The target is the thiol-disulfide oxidoreductase ResA (thiol-disulfide isomerase and thioredoxins) from Gammaproteobacteria.

Target sequence: MIRNRNWLATIALTFAAATCCIGLSGNALAKSAGGAAKDFTLKANNGKNVRLSDLRGQVVMLNFWASWCGPCRQEMPLLDALYKKYSPAGFTLLGVNVEADPKEADALLKELPVSFPVLYDTTSKVSEAYKVDAMPSSVLIDCDGKVSYIHKGYKPGDEKEYKKRVKELIRSCSM

Starting minibinder sequence: DDEEGRRLREMLKNFVLYPDPKETRQERRLRIAYILDFILEYRVRKGKITEEEAEARREAFEAQ

All structures and effects on binding described here were computed, and none was measured.

## Variant 1: Val16Pro + Glu27Ile

In the starting binder, Val16 rested against target Trp7, while Glu27 lay against target Glu99 and hydrogen-bonded to Trp68 and the Ala100 backbone. Predicted binding was reduced, and the starting design remained the parent sequence. The variant could not be placed reliably on the target. Proline may have disturbed the first helix, and isoleucine cannot form side-chain hydrogen bonds, but the two effects were not separated.

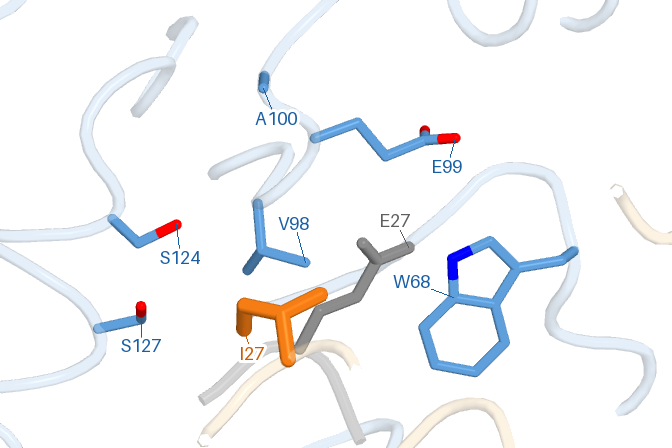
Binder mutation Glu27Ile, with the old side chain in gray, the new one in orange, and target residues including Trp68, Glu99 and Ala100 in blue. Here and below, any dashes link polar atoms that lie close in one sampled model; only those that persist from model to model count as bonds in the text.

## Variant 2: Val16Arg + Glu59Ile

Binder Val16 contacted target Trp7, and binder Glu59, in the third helix, grazed target Leu24 and Ser25. The pair left predicted binding essentially unchanged and was not kept. Neither new residue held a steady contact, and the binder shifted, separating its Leu12 from target Leu8 and breaking its Glu62 salt bridge to target Lys152. These contacts therefore seemed to contribute little.

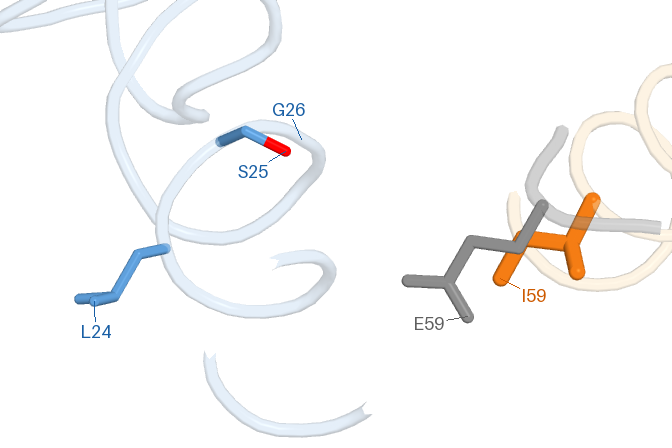
Binder mutation Glu59Ile beside target Leu24, Ser25 and Gly26.

## Variant 3: Gln26Thr

Gln26, early in the binder's second helix, lay against target Ser124, Ser127 and Glu128 and hydrogen-bonded to Ser127 and the Val132 backbone. With threonine, the modelled interaction got weaker. No dependable binding geometry emerged, but a short, branched side chain probably could not span the same surface.

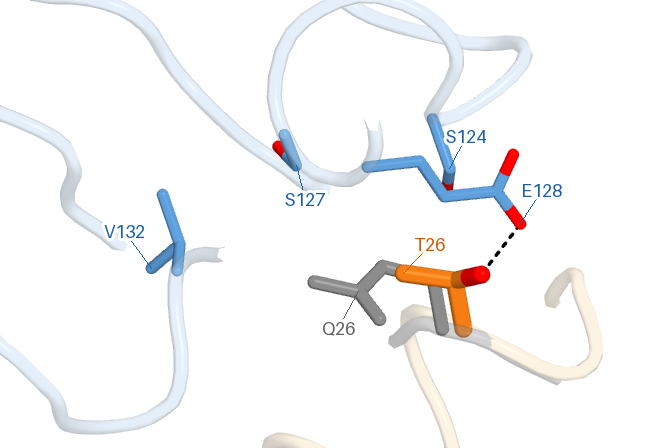
Binder mutation Gln26Thr with target Ser124, Ser127, Glu128 and Val132.

## Variant 4: Glu62Arg

Glu62, in the binder's third helix, formed a salt bridge with target Lys152 but also pressed against the negatively charged target Asp133. Predicted binding improved, and this variant became the parent sequence. Arg62 formed a salt bridge with Asp133, in a shifted pose that lost the contact between binder Leu12 and target Leu8. Relieving the repulsion at Asp133 apparently outweighed placing a positive charge near Lys152.

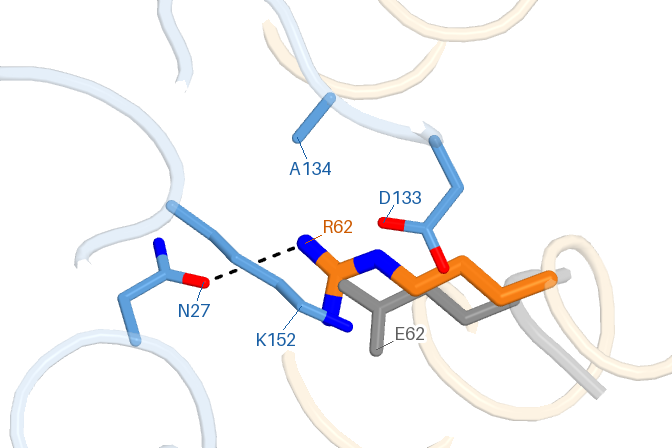
Binder mutation Glu62Arg near target Asn27, Asp133, Ala134 and Lys152.

## Variant 5: Glu27Tyr

Binder Glu27 hydrogen-bonded to target Trp68 and Ala100 while sitting close to the like charge of Glu99. Tyrosine reduced predicted binding. It kept a hydrogen bond to Trp68 and packed against Trp68, Val98 and Glu99, but lost the Ala100 bond. The salt bridge from binder Lys22 to target Asp101 and the hydrogen bond from binder Gln26 to target Ser127 also disappeared, suggesting that the ring fitted at its neighbours' expense.

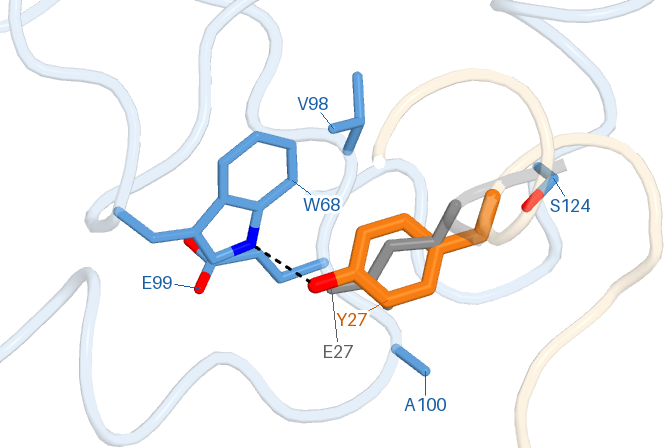
Binder mutation Glu27Tyr among target Trp68, Val98, Glu99 and Ala100.

## Variant 6: Glu27Asn

A shorter, neutral amide replaced binder Glu27, which bridged target Trp68 and Ala100. The modelled interaction became weaker. Asn27 hydrogen-bonded to target Ser124 and the Val98 and Ala100 backbones, but not to Trp68. As with tyrosine, binder Lys22 lost target Asp101 and binder Gln26 lost its bond to target Ser127, which the new bonds apparently did not offset.

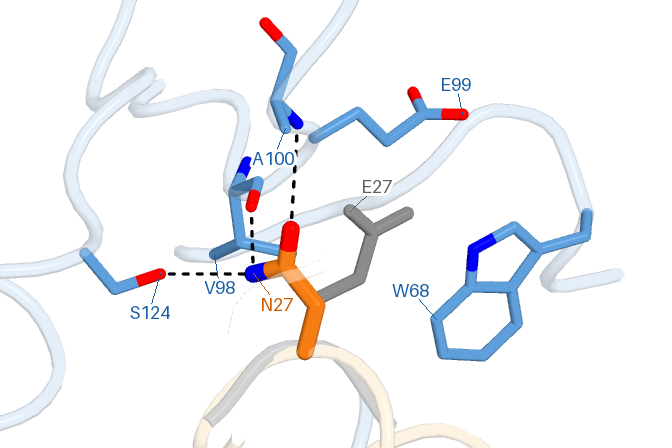
Binder mutation Glu27Asn with target Trp68, Val98, Ala100 and Ser124.

## Variant 7: Arg25Pro + Phe38Gln

Neither Arg25 nor Phe38, both in the binder's second helix, touched the target consistently. Predicted binding was improved, and both mutations entered the parent sequence. The only new contact was a faint one between Gln38 and target Pro71, too little to explain the gain. Proline may have steadied the start of the helix, or glutamine may have better suited an exposed site.

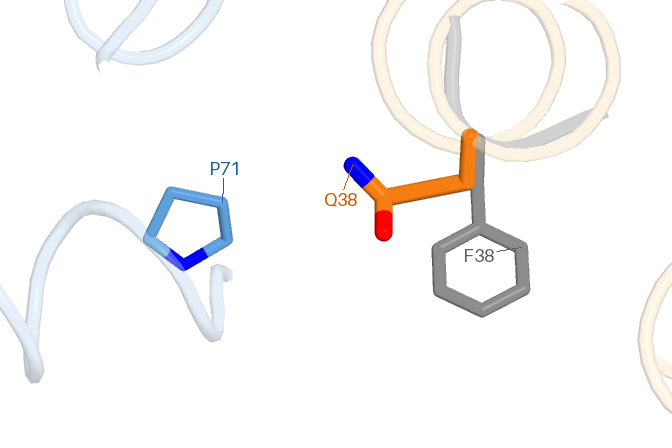
Binder mutation Phe38Gln beside target Pro71.

## Variant 8: Arg62Lys

Binder Arg62 touched target Asp133 and Lys152, forming a salt bridge with the former. Lysine made no appreciable difference to predicted binding, so arginine stayed. Lys62 preserved the salt bridge, suggesting that either positive side chain suited this site.

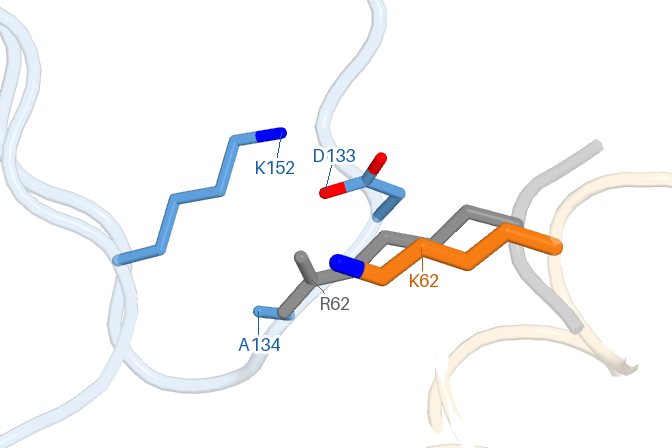
Binder mutation Arg62Lys with target Asp133, Ala134 and Lys152.

## Variant 9: Thr24Ser + Arg62Trp

Thr24, in the loop before the binder's second helix, packed against and hydrogen-bonded to target Ser124, while binder Arg62 paired with target Asp133. The modelled interaction got much weaker. Ser24 kept the hydrogen bond without the packing, and Trp62 traded the salt bridge for a bond to the Asp133 backbone. The binder also moved, and its Glu27 lost the bond to target Trp68. Either the missing methyl group or the bulky indole could have been responsible.

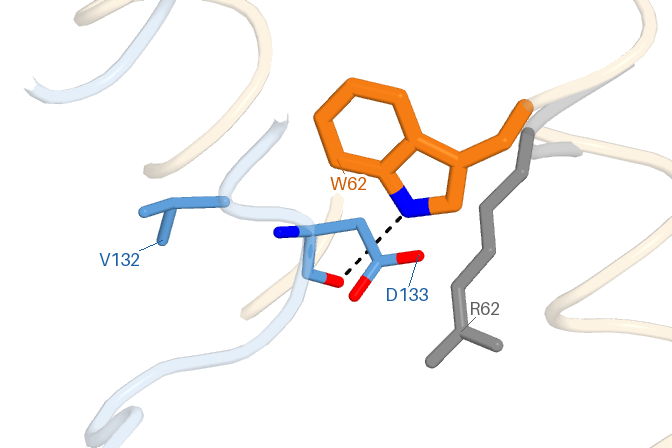
Binder mutation Arg62Trp near target Val132 and Asp133, with the parent overlaid on the new pose.

## Variant 10: Gln26Trp + Arg62Val

Binder Gln26 contacted target Ser124 and Glu128 and bonded to the Val132 backbone, and binder Arg62 paired with target Asp133. Predicted binding was about the same, and the parent sequence was retained. In a shifted pose, Trp26 spread across target Ser124, Ser127, Glu128 and Lys131, Val62 touched Asp133, and binder Tyr34 reached target Met135. The added packing may have balanced the lost polar interactions.

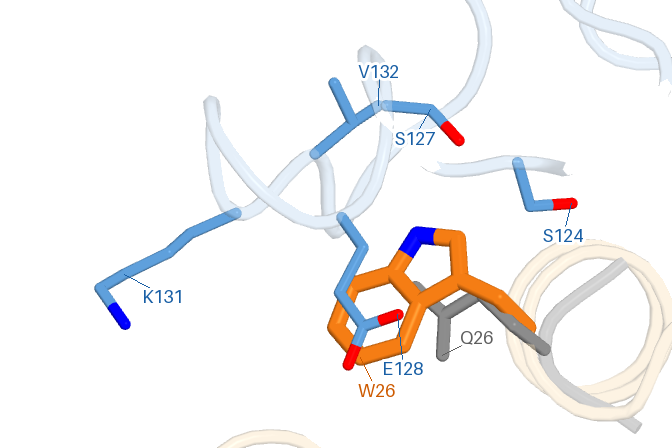
Binder mutation Gln26Trp with target Ser124, Ser127, Glu128 and Lys131, the parent overlaid on the new pose.

## Variant 11: Glu27Phe + Tyr34Ile

Binder Glu27 bonded to target Trp68 and Ala100, while binder Tyr34 lay against target Trp68, Cys69 and Pro71 and bonded to the Gly70 backbone. Predicted binding fell sharply, and the complex could not be modelled with confidence. Removing hydrogen-bonding groups at two points along the second helix was a plausible cause, although the share of each mutation was unknown.

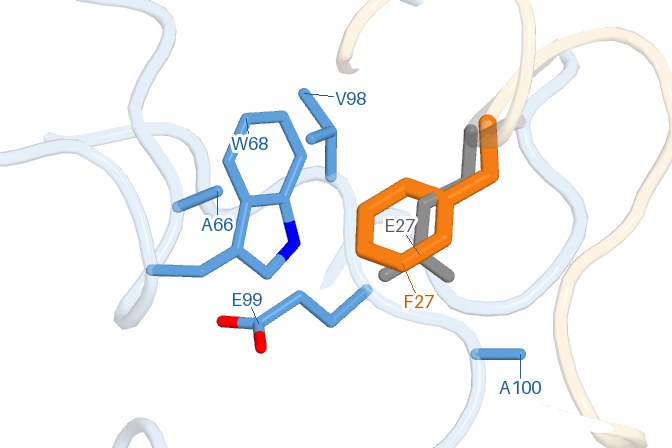
Binder mutation Glu27Phe among target Trp68, Val98, Glu99 and Ala100.

## Variant 12: Glu27Lys + Arg62Met

These mutations reversed the charge of binder Glu27, next to target Trp68 and Glu99, and neutralized binder Arg62, next to target Asp133. A much weaker modelled interaction resulted, with no reliable placement of the binder. Although lysine might have complemented Glu99, it cannot accept hydrogen bonds as glutamate does, and methionine cannot form a salt bridge. Either loss may have contributed.

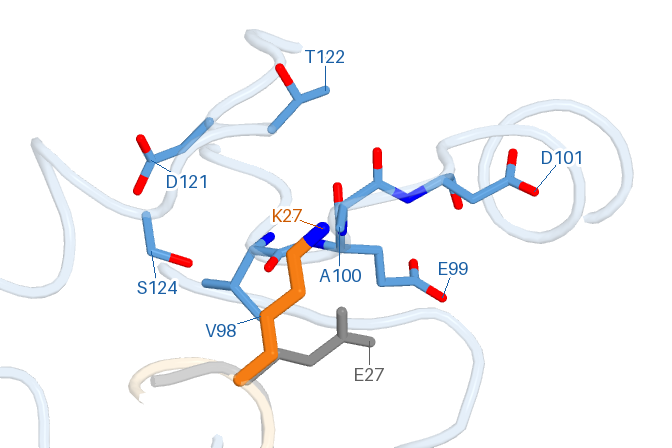
Binder mutation Glu27Lys near target Glu99, Ala100 and Asp101, with the variant overlaid on the parent's pose.

## Variant 13: Glu23Lys + Arg62Glu

Binder Glu23, in the loop, only brushed target Ala100, whereas binder Arg62 held its salt bridge to target Asp133. Predicted binding was greatly reduced. Glu62 regained the salt bridge to target Lys152 but again set a negative charge against Asp133, the arrangement that variant 4 had suggested was unfavourable. Lys23 made no new contact, and its neighbour Lys22 lost the salt bridge to target Asp101.

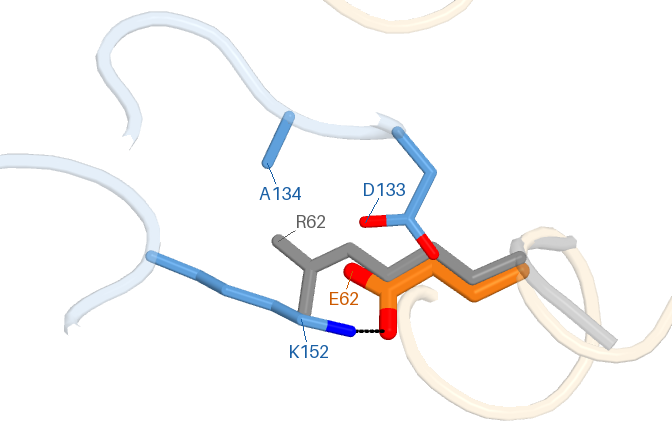
Binder mutation Arg62Glu with target Asp133, Ala134 and Lys152, the parent overlaid on the new pose.

## Variant 14: Thr24Ile + Arg29Gly

Binder Thr24 hydrogen-bonded to target Ser124, and binder Arg29 had no lasting target contact. Together, the mutations weakened the modelled interaction. Ile24 packed against target Thr123 and Ser124 without the hydrogen bond, and binder Glu27 lost its bond to target Trp68. Glycine may also have loosened the second helix, so the loss could not be assigned to position 24 alone.

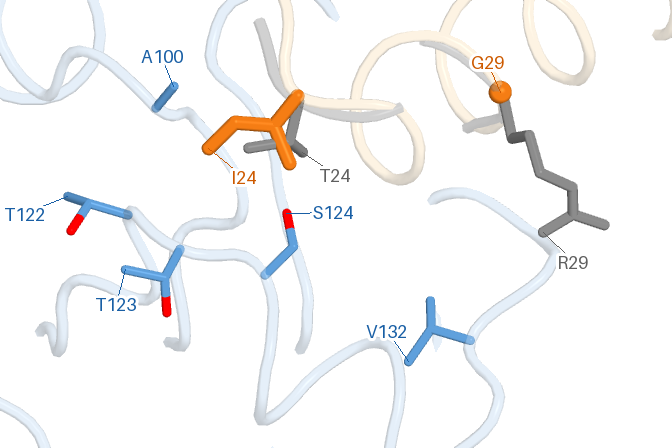
Binder mutations Thr24Ile + Arg29Gly with target Ala100, Thr123, Ser124 and Val132.

## Variant 15: Glu23Lys

Binder Glu23, in marginal contact with target Ala100, was here mutated alone. Predicted binding was reduced. Lys23 still only skimmed Ala100, but the pose shifted and the salt bridge between binder Lys22 and target Asp101 broke, so Glu23 may help to orient the loop. The loss was smaller than in variant 13, implying that Arg62Glu had carried its own penalty.

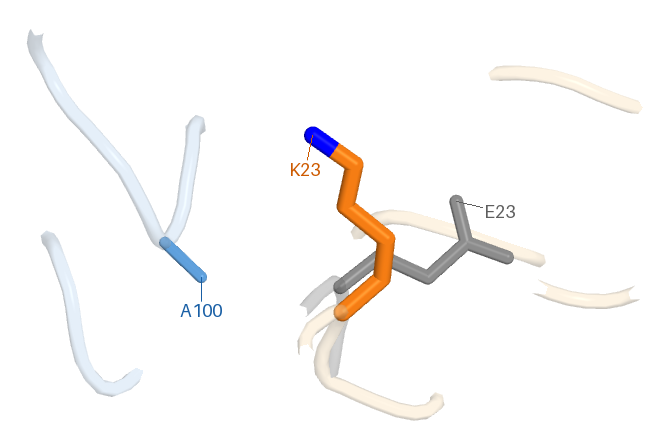
Binder mutation Glu23Lys beside target Ala100.

## Variant 16: Ile32Leu + Glu51Asp

In the parent sequence, Ile32 of the second helix had no steady partner on the target, and Glu51 of the third lightly touched target Lys155. The modelled interaction got stronger, and both mutations were carried forward. Neither new residue engaged the target consistently, although binder Thr24 gained packing against target Thr123. The contacts offered little explanation, and a subtle adjustment of the binder's fold was one possibility.

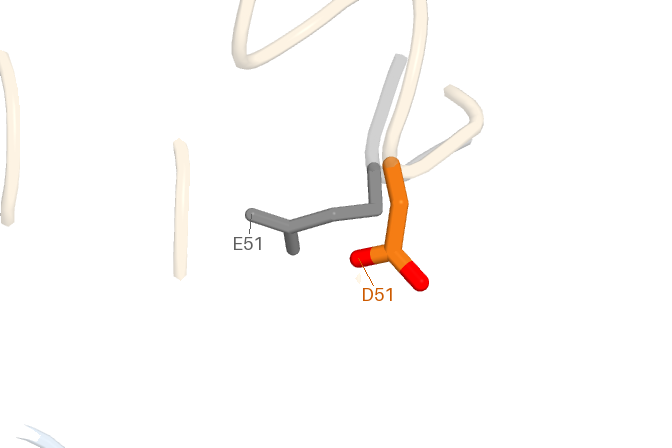
Binder mutation Glu51Asp, with the parent overlaid on the new pose and no target residue near enough to draw.

## Variant 17: Gln26His + Arg62Tyr

Binder Gln26 hydrogen-bonded to target Ser127 and the Val132 backbone, while binder Arg62 now rested against target Asp133 and Lys152 without a clear salt bridge. This combination reduced predicted binding. In a shifted pose, His26 kept the Ser127 bond but not the Val132 bond, and Tyr62 touched only Asp133. Histidine may have lacked the compensating reach of tryptophan, or an aromatic ring may have fitted poorly at position 62.

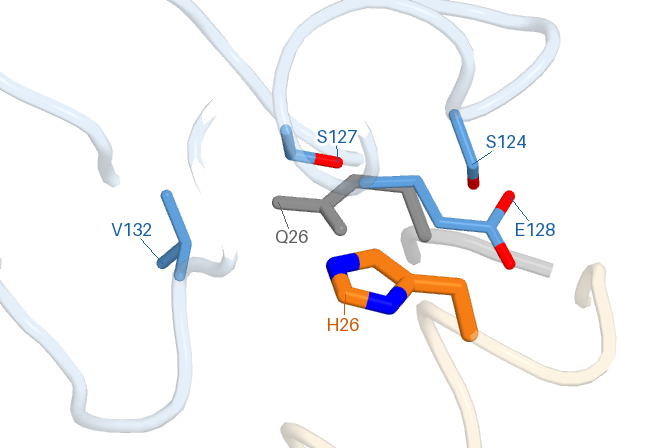
Binder mutation Gln26His among target Ser124, Ser127, Glu128 and Val132.

## Variant 18: Leu30Tyr + Phe61Met

Binder Leu30 sat in a largely hydrophobic patch formed by target Val98, Val132, Asp133 and Met135, whereas binder Phe61 had no persistent target contact. Predicted binding dropped steeply, and no trustworthy pose was obtained. Tyrosine was plausibly too large and polar for the patch, though replacing Phe61 might also have disturbed the binder's own packing.

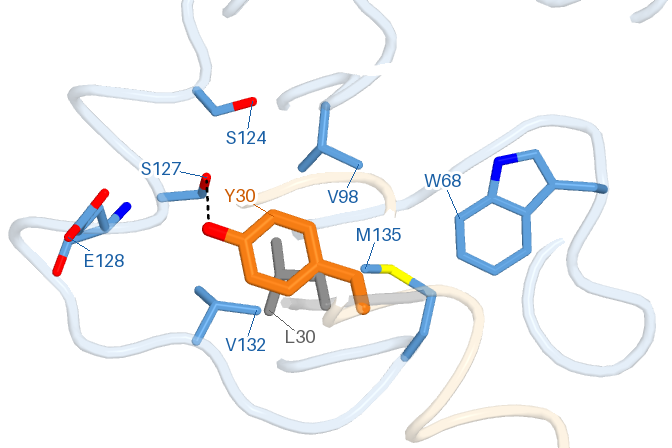
Binder mutation Leu30Tyr with target Trp68, Val98, Val132 and Met135.

## Variant 19: Glu27Gln + Arg62Ala

Binder Glu27 bonded to target Trp68 and Ala100 close to Glu99, and binder Arg62 touched target Asp133 and Lys152. Predicted binding was effectively unchanged, and the parent sequence stood. As the pose shifted, Gln27 bonded to the backbones of target Val98 and Thr122, Ala62 touched Asp133, and binder Tyr34 gained contact with target Met135. These contacts and the removal of like-charge pairs may have offset the lost bonds and looser packing of the binder's loop.

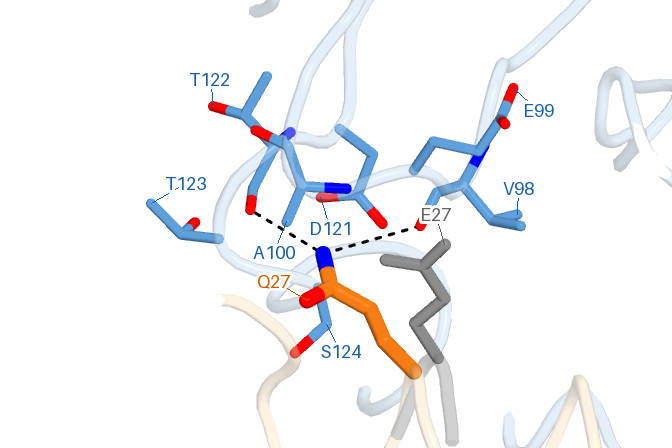
Binder mutation Glu27Gln near target Val98, Glu99, Ala100, Thr122 and Ser124.

## Overall result

Variant 16 was the best design, with predicted binding greatly improved over the start. It carried Arg25Pro + Ile32Leu + Phe38Gln + Glu51Asp + Glu62Arg, and its interface was modelled with confidence.

Final sequence: DDEEGRRLREMLKNFVLYPDPKETPQERRLRLAYILDQILEYRVRKGKITDEEAEARREAFRAQ

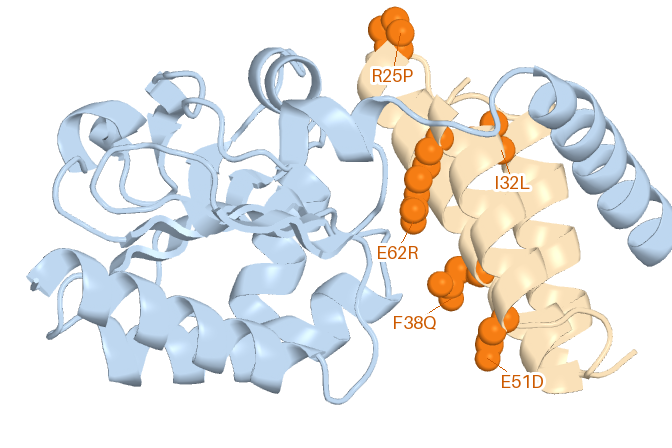
The final complex, with the target in pale blue, the binder in pale orange and side chains that differ from the start as orange spheres.

The predictions favoured an interface carried by the binder's second helix and the loop before it. An aliphatic Leu30 sat against target Val98, Val132 and Met135, while binder Arg31 and Tyr34 covered target Trp68, with the tyrosine extending to Cys69 and Pro71. Both variants that changed position 30 or 34 fared very poorly, though each carried a second mutation. Long polar side chains suited binder positions 26 and 27, with Gln26 bonding to target Ser127 and Val132 and Glu27 to target Trp68 and Ala100. Trp26 and Gln27 were tolerated in double mutants, whereas Thr26, Asn27 and Tyr27 each reduced predicted binding.

In the binder's loop, the models favoured keeping Glu23, Thr24 against target Ser124, and Lys22 paired with target Asp101, a salt bridge whose loss always accompanied weaker predicted binding. At binder position 62, they favoured arginine or lysine beside target Asp133 and accepted valine or alanine in combination with other mutations. Glutamate was the clearest residue to avoid there, and large uncharged side chains appeared only in double mutants with reduced predicted binding.